The target is a glyoxalase from Cytophagia, possibly a single domain of it: MQNTLETSPAEQIQNELLRPILKSQNGLILALFRHYLTKHKFNFARSSPEDQSVFIDHTLKKDQKFKNLMIGIIVGHFSAAQWQRYAPHEEELNRRIATMLIKRIDSQKAQLMG

The starting binder is an antibody Fv: VH: QVQLQESGAELVRPGASVKLSCKASGYTFTDSHMNWVKQRPGQGLEWIGNINPSNGNTNYNQKFKDKATLTVDKSSNTAYIQLSSPTSEDSAVYYCTRLGLKNSYWGQGTTLTVSA VL: DIQLTQSPALMSASPGEKVTMTCSASSSVLLMYWYQQKPRSSPKPWIYLTSYLQSGVPARFSGSGSGTSYSLTISSMEAEDAATYYCQQDYDTQITFGGGTKLELK

Predicted structure:
Amino acid sequence: MQNTLETSPAEQIQNELLRPILKSQNGLILALFRHYLTKHKFNFARSSPEDQSVFIDHTLKKDQKFKNLMIGIIVGHFSAAQWQRYAPHEEELNRRIATMLIKRIDSQKAQLMG
Amino acid sequence: QVQLQESGAELVRPGASVKLSCKASGYTFTDSHMNWVKQRPGQGLEWIGNINPSNGNTNYNQKFKDKATLTVDKSSNTAYIQLSSPTSEDSAVYYCTRLGLKNSYWGQGTTLTVSA
Amino acid sequence: DIQLTQSPALMSASPGEKVTMTCSASSSVLLMYWYQQKPRSSPKPWIYLTSYLQSGVPARFSGSGSGTSYSLTISSMEAEDAATYYCQQDYDTQITFGGGTKLELK
Repeated sequence: MQNTLETSPAEQIQNELLRPILKSQNGLILALFRHYLTKHKFNFARSSPEDQSVFIDHTLKKDQKFKNLMIGIIVGHFSAAQWQRYAPHEEELNRRIATMLIKRIDSQKAQLMG
Repeated sequence: QVQLQESGAELVRPGASVKLSCKASGYTFTDSHMNWVKQRPGQGLEWIGNINPSNGNTNYNQKFKDKATLTVDKSSNTAYIQLSSPTSEDSAVYYCTRLGLKNSYWGQGTTLTVSA
Repeated sequence: DIQLTQSPALMSASPGEKVTMTCSASSSVLLMYWYQQKPRSSPKPWIYLTSYLQSGVPARFSGSGSGTSYSLTISSMEAEDAATYYCQQDYDTQITFGGGTKLELK
């Protein structure tokens, strides 16, 4: 039995594909979230730091339309071969994409204050 | 742990200005707006307005903009509502409340009675 | 300003009955909140972010809705559920409450 030092296929895809794409798309990710805030008239700058984090988490987990848009931006960078690696793990990887988006937006909340 | 302690019941005559207080503890006072809510006997909840303790900026329900003035004292973690020219229609319970997306906290309410 | 209309204003239910009350917004809102209030008590947070139960709220309660139409449901009425329920929204800079639904035990 192999020890727990090996990375799973999902973790390999996360590290090799998802993280670089999220980094390269950082500006668009923030622009889309800012647009969402404006469209829904959420007063982010006047919310407490706790409520800002709650809102980011809730939006990326529960607003299915927006969540699918954001996931689509990331997955849209895949080649056909990369898609074939992704597809068997789609549910898990989509949860990981959502989590990484939440963390990325939350860590840059200051850029959303304007 | 979060506590909002409101001032005691008030009995005033019509026209006598009154100021109610709400002392906050258990959180960083400047992190959240403080809201005030009116409830007349047997009636529903009416939002009066709120105030950002960090800068003093206010938002008012238009109905109350000429009636209520909201202020804070950051040094004592206390929010205030002042009611101008009270009438019998201002007799109500006044709540201070921290309304959040997940956690909301309410004071015990202050009963104001305006009687001739 | 967004007006919230709760229906019905008053209702009765026997133990075990399903209870549904509604909250309609004059314009689309993103999220809805619900409070339970019993006589001589402050309102208690009950449901947040449209559908999440506050700690200690019985599982027989649920919240749902989107846009302009929201509801609170009790799957099986219990005597302790007799109370007034208020919906509340925080869209834009204005906070508003519904007029309340008073739920009585039949």

The site is mostly helical and spans target Y36 to K62. It offers basic side chains (K41, R46), acidic ones (E50, D51), two loop serines (S47, S48), and hydrophobic F42, V54 and F55, along with H40 and H58. Numbering is sequential along each chain and follows no antibody scheme. All structures and changes in binding here are computed, not measured.

## Trial 1

Light-chain L31→V/L49→M versus the starting design: a large predicted binding advantage to the starting design. Both leucines rest against target H58, whereas the variant cannot be placed reliably. Shorter valine and more flexible methionine may fit that ring poorly, but their effects cannot be separated.

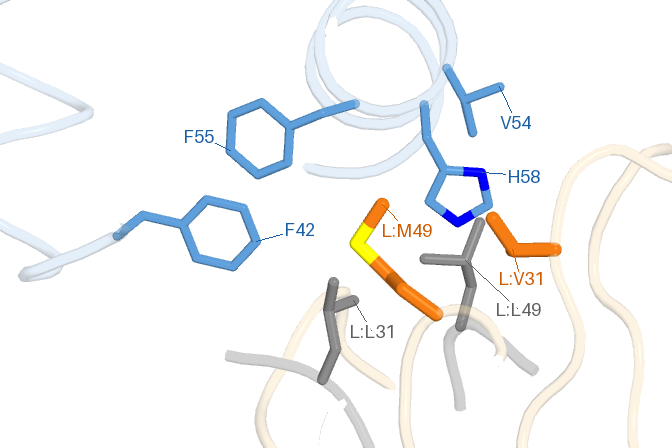
Light-chain L31→V/L49→M beside target F42, V54, F55 and H58, with old side chains in gray, new ones in orange and target residues in blue. The close-ups each come from a single predicted structure, whose polar contacts are dashed; the discussion ignores those that don't recur across predictions.

## Trial 2

Under heavy-chain G100→D/light-chain L30→N, predicted affinity goes up, and the variant becomes the running best. Glycine only grazes target D51, while aspartate lies against target S47 and D51 and hydrogen-bonds to S48. Light-chain N30 stays against target H40, bonds to its backbone, and trades contact with target F55 for F42.

The new polar contacts may outweigh the costs, which include like charges meeting at target D51 and the loss of heavy-chain R98's salt bridge to target E50. Neither mutation can take sole credit.

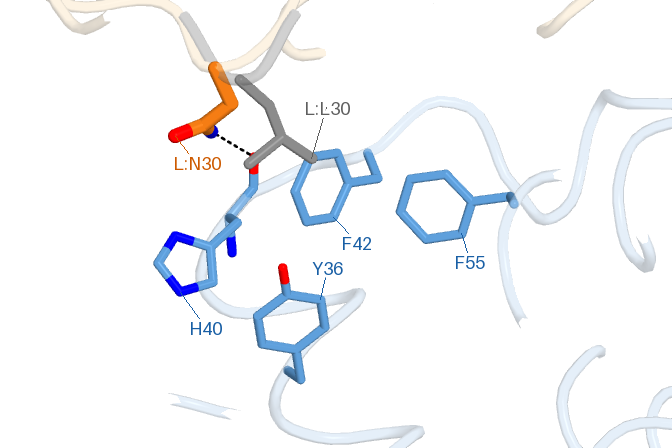
Light-chain L30→N beside target Y36, H40, F42 and F55.

## Trial 3

The mutation is light-chain Y91→R. Predicted affinity improves, so it is carried forward. Tyrosine contacts target H40 and K41, while arginine keeps only K41, a residue of like charge. That does not explain the gain. It may come from adjustments elsewhere, as heavy-chain L101 regains target F42 and light-chain L31 meets target F55.

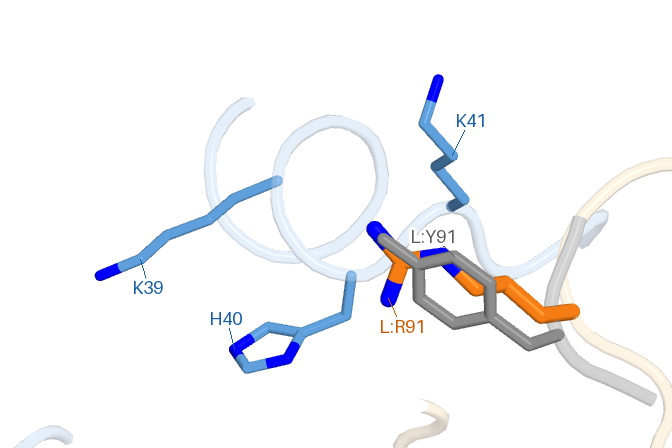
Light-chain Y91→R beside target K39, H40 and K41.

## Trial 4

Light-chain L49→P versus the running best: a large advantage to the running best in predicted binding. Leucine leans on target H58; with proline, no dependable binding mode emerges. Proline has less reach and restricts the backbone, and either could disturb this contact.

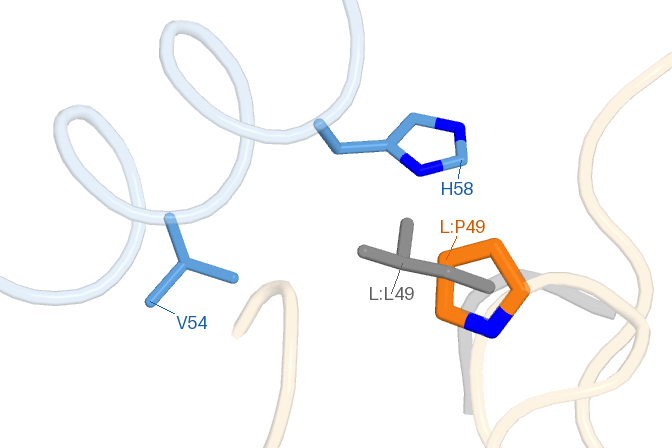
Light-chain L49→P, laid onto the earlier design's pose, with target V54 and H58.

## Trial 5

Under heavy-chain L99→P, modelled affinity drops sharply. Leucine only brushes target R46, and proline gains a backbone hydrogen bond to it. However, heavy-chain H33 and R98 lose their hydrogen bonds to target R46 and S48, respectively. Position 99 may matter mainly for holding nearby residues in place.

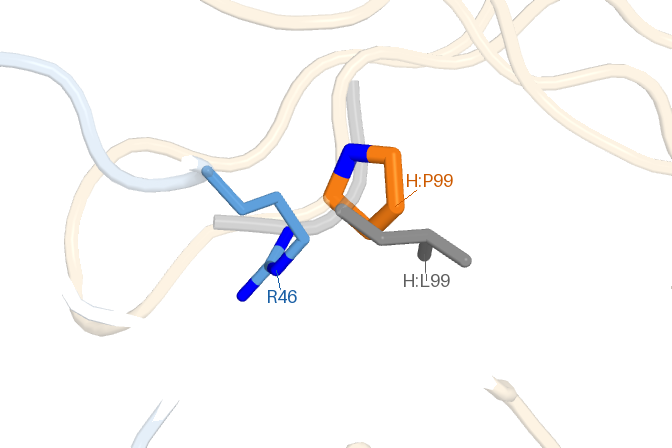
Heavy-chain L99→P beside target R46.

## Trial 6

The mutations are heavy-chain D31→H/light-chain Y48→D. Predicted affinity worsens greatly. In the running best, heavy-chain D31 sits against target S48 and P49, and the framework tyrosine just reaches target V54. The variant's placement is too uncertain for contacts to explain the loss.

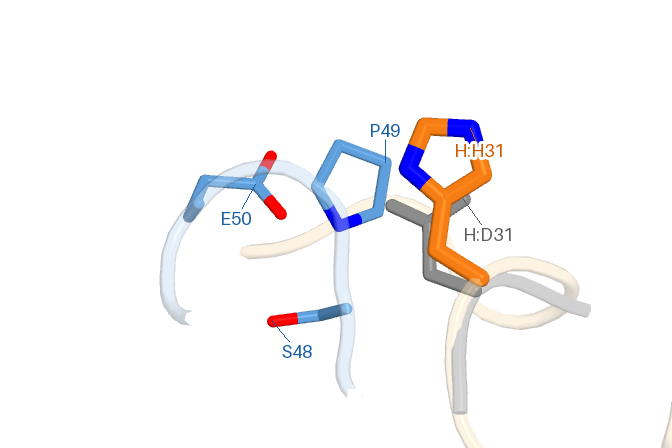
Heavy-chain D31→H beside target S48, P49 and E50.

## Trial 7

Heavy-chain H33→Y/L101→I versus the running best: the predicted binding advantage goes to the variant, and both mutations are kept. Like histidine, tyrosine lies against target R46 and bonds to it backbone to backbone. Isoleucine retains leucine's contacts with target F42, D51 and F55. With the partners unchanged, a closer fit at either position is plausible, though the contacts do not show it.

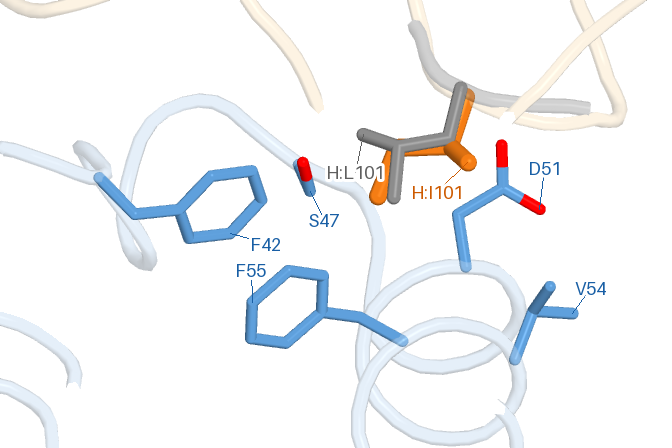
Heavy-chain L101→I among target F42, S47, D51, V54 and F55.

## Trial 8

Under heavy-chain S32→D/R98→S, predicted affinity falls steeply, and the complex has no trustworthy arrangement. Both original residues engage target S48, serine by close contact and arginine by a hydrogen bond. Adding an acid while removing a base may also repel target E50 and D51.

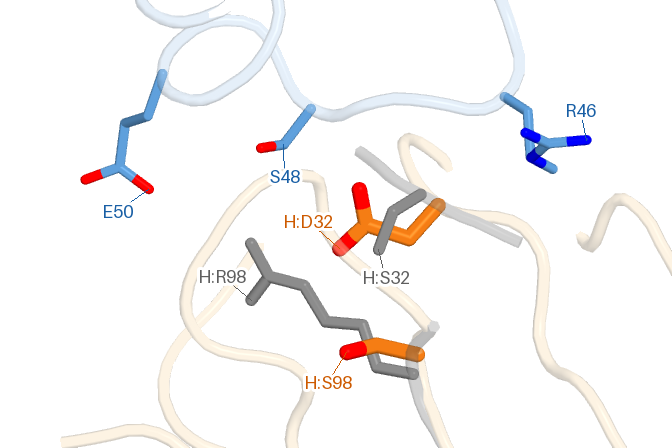
Heavy-chain S32→D/R98→S, laid onto the earlier design's pose, with target R46, S48 and E50.

## Trial 9

The mutations are light-chain L31→F/L49→Y. Computed affinity worsens. Light-chain position 31 leaves target F42 and F55 for H58, while the new tyrosine touches both F55 and H58. Heavy-chain I101 loses target F55. The larger rings may disrupt a hydrophobic arrangement that the leucines already suit.

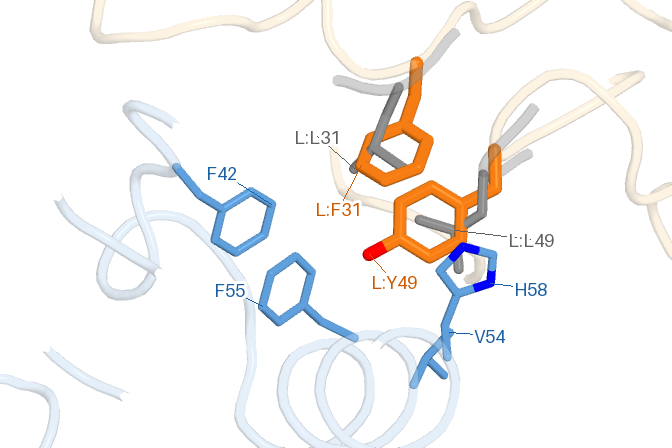
Light-chain L31→F/L49→Y beside target F42, V54, F55 and H58.

## Trial 10

Heavy-chain Y33→E/D100→S versus the running best: predicted binding strongly favors the running best. The variant cannot be positioned with any certainty. Glutamate could in principle pair with target R46, but it removes the ring lying against that residue. Serine may be too short to reproduce aspartate's hydrogen bonds to target S47 and S48. Either change could be responsible.

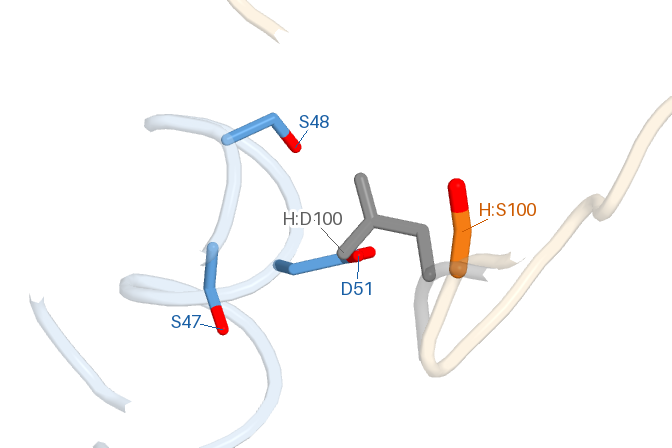
Heavy-chain D100→S beside target S47, S48 and D51.

## Trial 11

Under light-chain D92→Q/I95→P, expected affinity goes down. Glutamine keeps a backbone hydrogen bond to target R46 but loses aspartate's packing and backbone bond with target K41. Proline scarcely reaches target R46, where isoleucine makes steady contact, and heavy-chain Y33 loses its backbone bond there. Together, the mutations appear to loosen the hold on both basic residues.

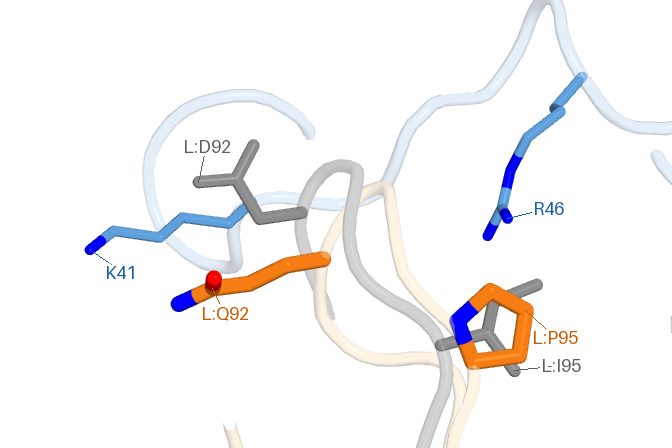
Light-chain D92→Q/I95→P beside target K41 and R46.

## Trial 12

The mutations are heavy-chain K102→R/light-chain D92→S. Predicted affinity is far worse. Lysine touches target V54 and bonds through its backbone to D51; arginine keeps V54 and forms salt bridges with target E50 and D51. Serine, however, gives up target K41 and R46 and only skims F42. The antibody shifts, and heavy-chain D31 and S32 leave target S48. New salt bridges apparently cannot repay these wider losses.

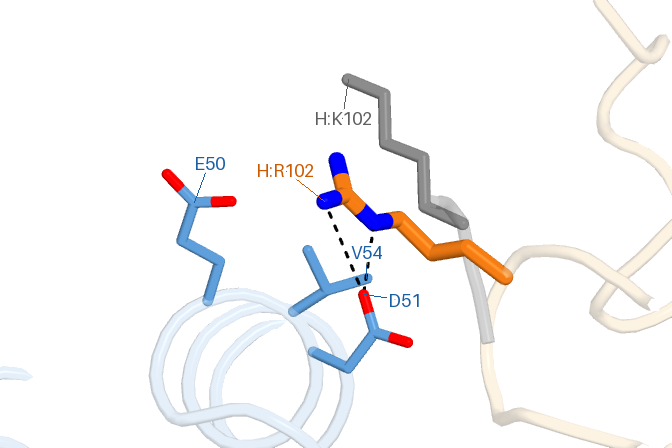
Heavy-chain K102→R beside target E50, D51 and V54.

## Trial 13

Heavy-chain L99→W versus the running best: the running best is far ahead in modelled binding. Leucine has no persistent target contact, and tryptophan merely grazes target R46. Meanwhile, heavy-chain D31 loses target S48 and heavy-chain K102 loses target V54. As with proline, the losses occur at other positions, suggesting that this leucine supports the loop's shape.

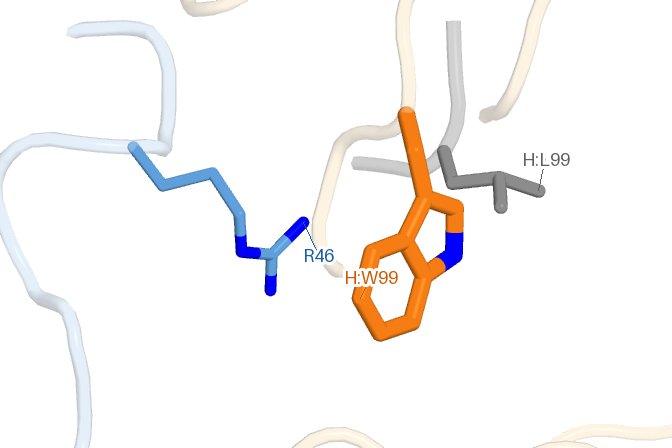
Heavy-chain L99→W beside target R46.

## Trial 14

Under heavy-chain N103→D/light-chain Y52→F, predicted affinity goes down greatly, with no reliable structure for the complex. Asparagine hydrogen-bonds to target D51, which aspartate would likely repel. Tyrosine contacts target H58 and K62 and hydrogen-bonds to H58 through a hydroxyl that phenylalanine lacks. Both mutations roughly preserve shape, so altered polar chemistry is the likelier cause.

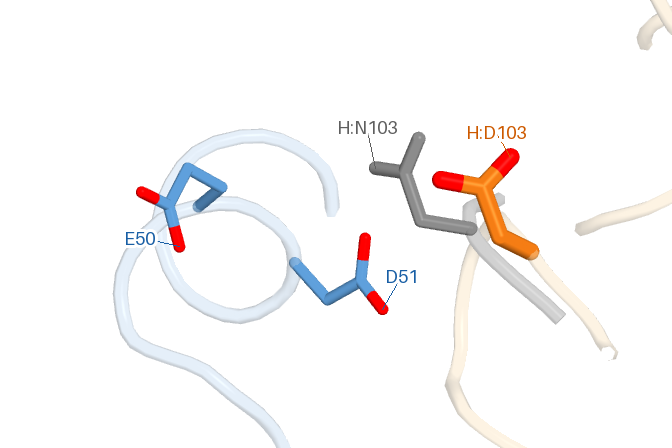
Heavy-chain N103→D beside target E50 and D51.

## Trial 15

The mutation is heavy-chain Y33→P. Predicted affinity worsens severely, and the variant has no convincing fit to the site. Proline removes the aromatic ring resting on target R46. It also stiffens the backbone and lacks an amide hydrogen, which may prevent the backbone bond to that residue.

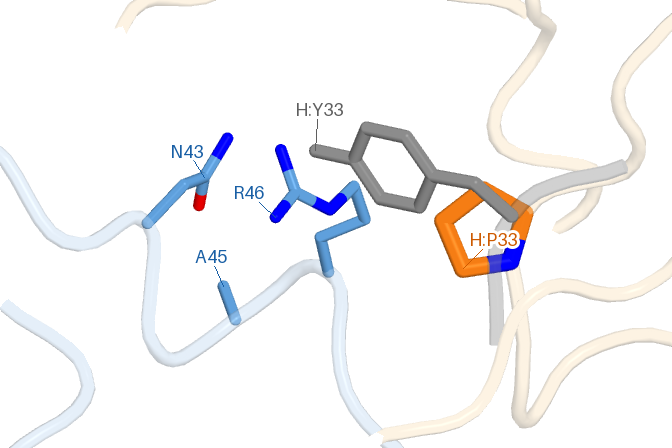
Heavy-chain Y33→P, laid onto the earlier design's pose, with target N43, A45 and R46.

## What the predictions favor

The overall best comes from trial 7 and is predicted to bind far better than the start. It carries heavy-chain H33→Y/G100→D/L101→I and light-chain L30→N/Y91→R: VH: QVQLQESGAELVRPGASVKLSCKASGYTFTDSYMNWVKQRPGQGLEWIGNINPSNGNTNYNQKFKDKATLTVDKSSNTAYIQLSSPTSEDSAVYYCTRLDIKNSYWGQGTTLTVSA VL: DIQLTQSPALMSASPGEKVTMTCSASSSVNLMYWYQQKPRSSPKPWIYLTSYLQSGVPARFSGSGSGTSYSLTISSMEAEDAATYYCQQDRDTQITFGGGTKLELK

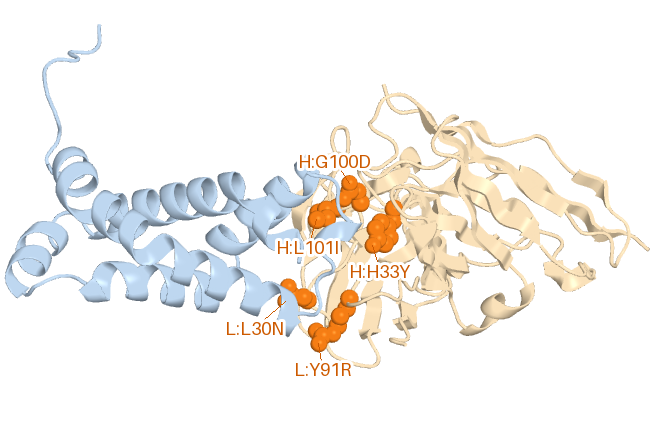
The whole final complex, with the target in pale blue, the binder in pale orange and side chains that differ from the start as orange spheres.

Around target S47, S48 and D51, the predictions favor a hydrogen-bond network built from heavy-chain R98, D100 and N103 and the backbone of heavy-chain I101 and K102. Against target F42, F55 and H58, they favor medium-sized aliphatic side chains: heavy-chain I101 and light-chain L31 and L49, with light-chain Y52 adding a hydroxyl for target H58.

In the best model, target R46 is held by an aromatic ring (heavy-chain Y33), an aliphatic side chain (light-chain I95) and a salt bridge (light-chain D90, never varied). Polar light-chain N30, R91 and D92 cover target H40 and K41. Most of these preferences rest on paired mutations, and only light-chain Y91→R is shown to help on its own.

The predictions argue against proline at heavy-chain 33 or 99 or light-chain 49, and against tryptophan at heavy-chain 99. Paired trials also caution against placing rings at both light-chain 31 and 49, replacing light-chain D92, or adding acids at heavy-chain 32 or 103. A new contact is a poor bargain when it displaces those that already position the loops.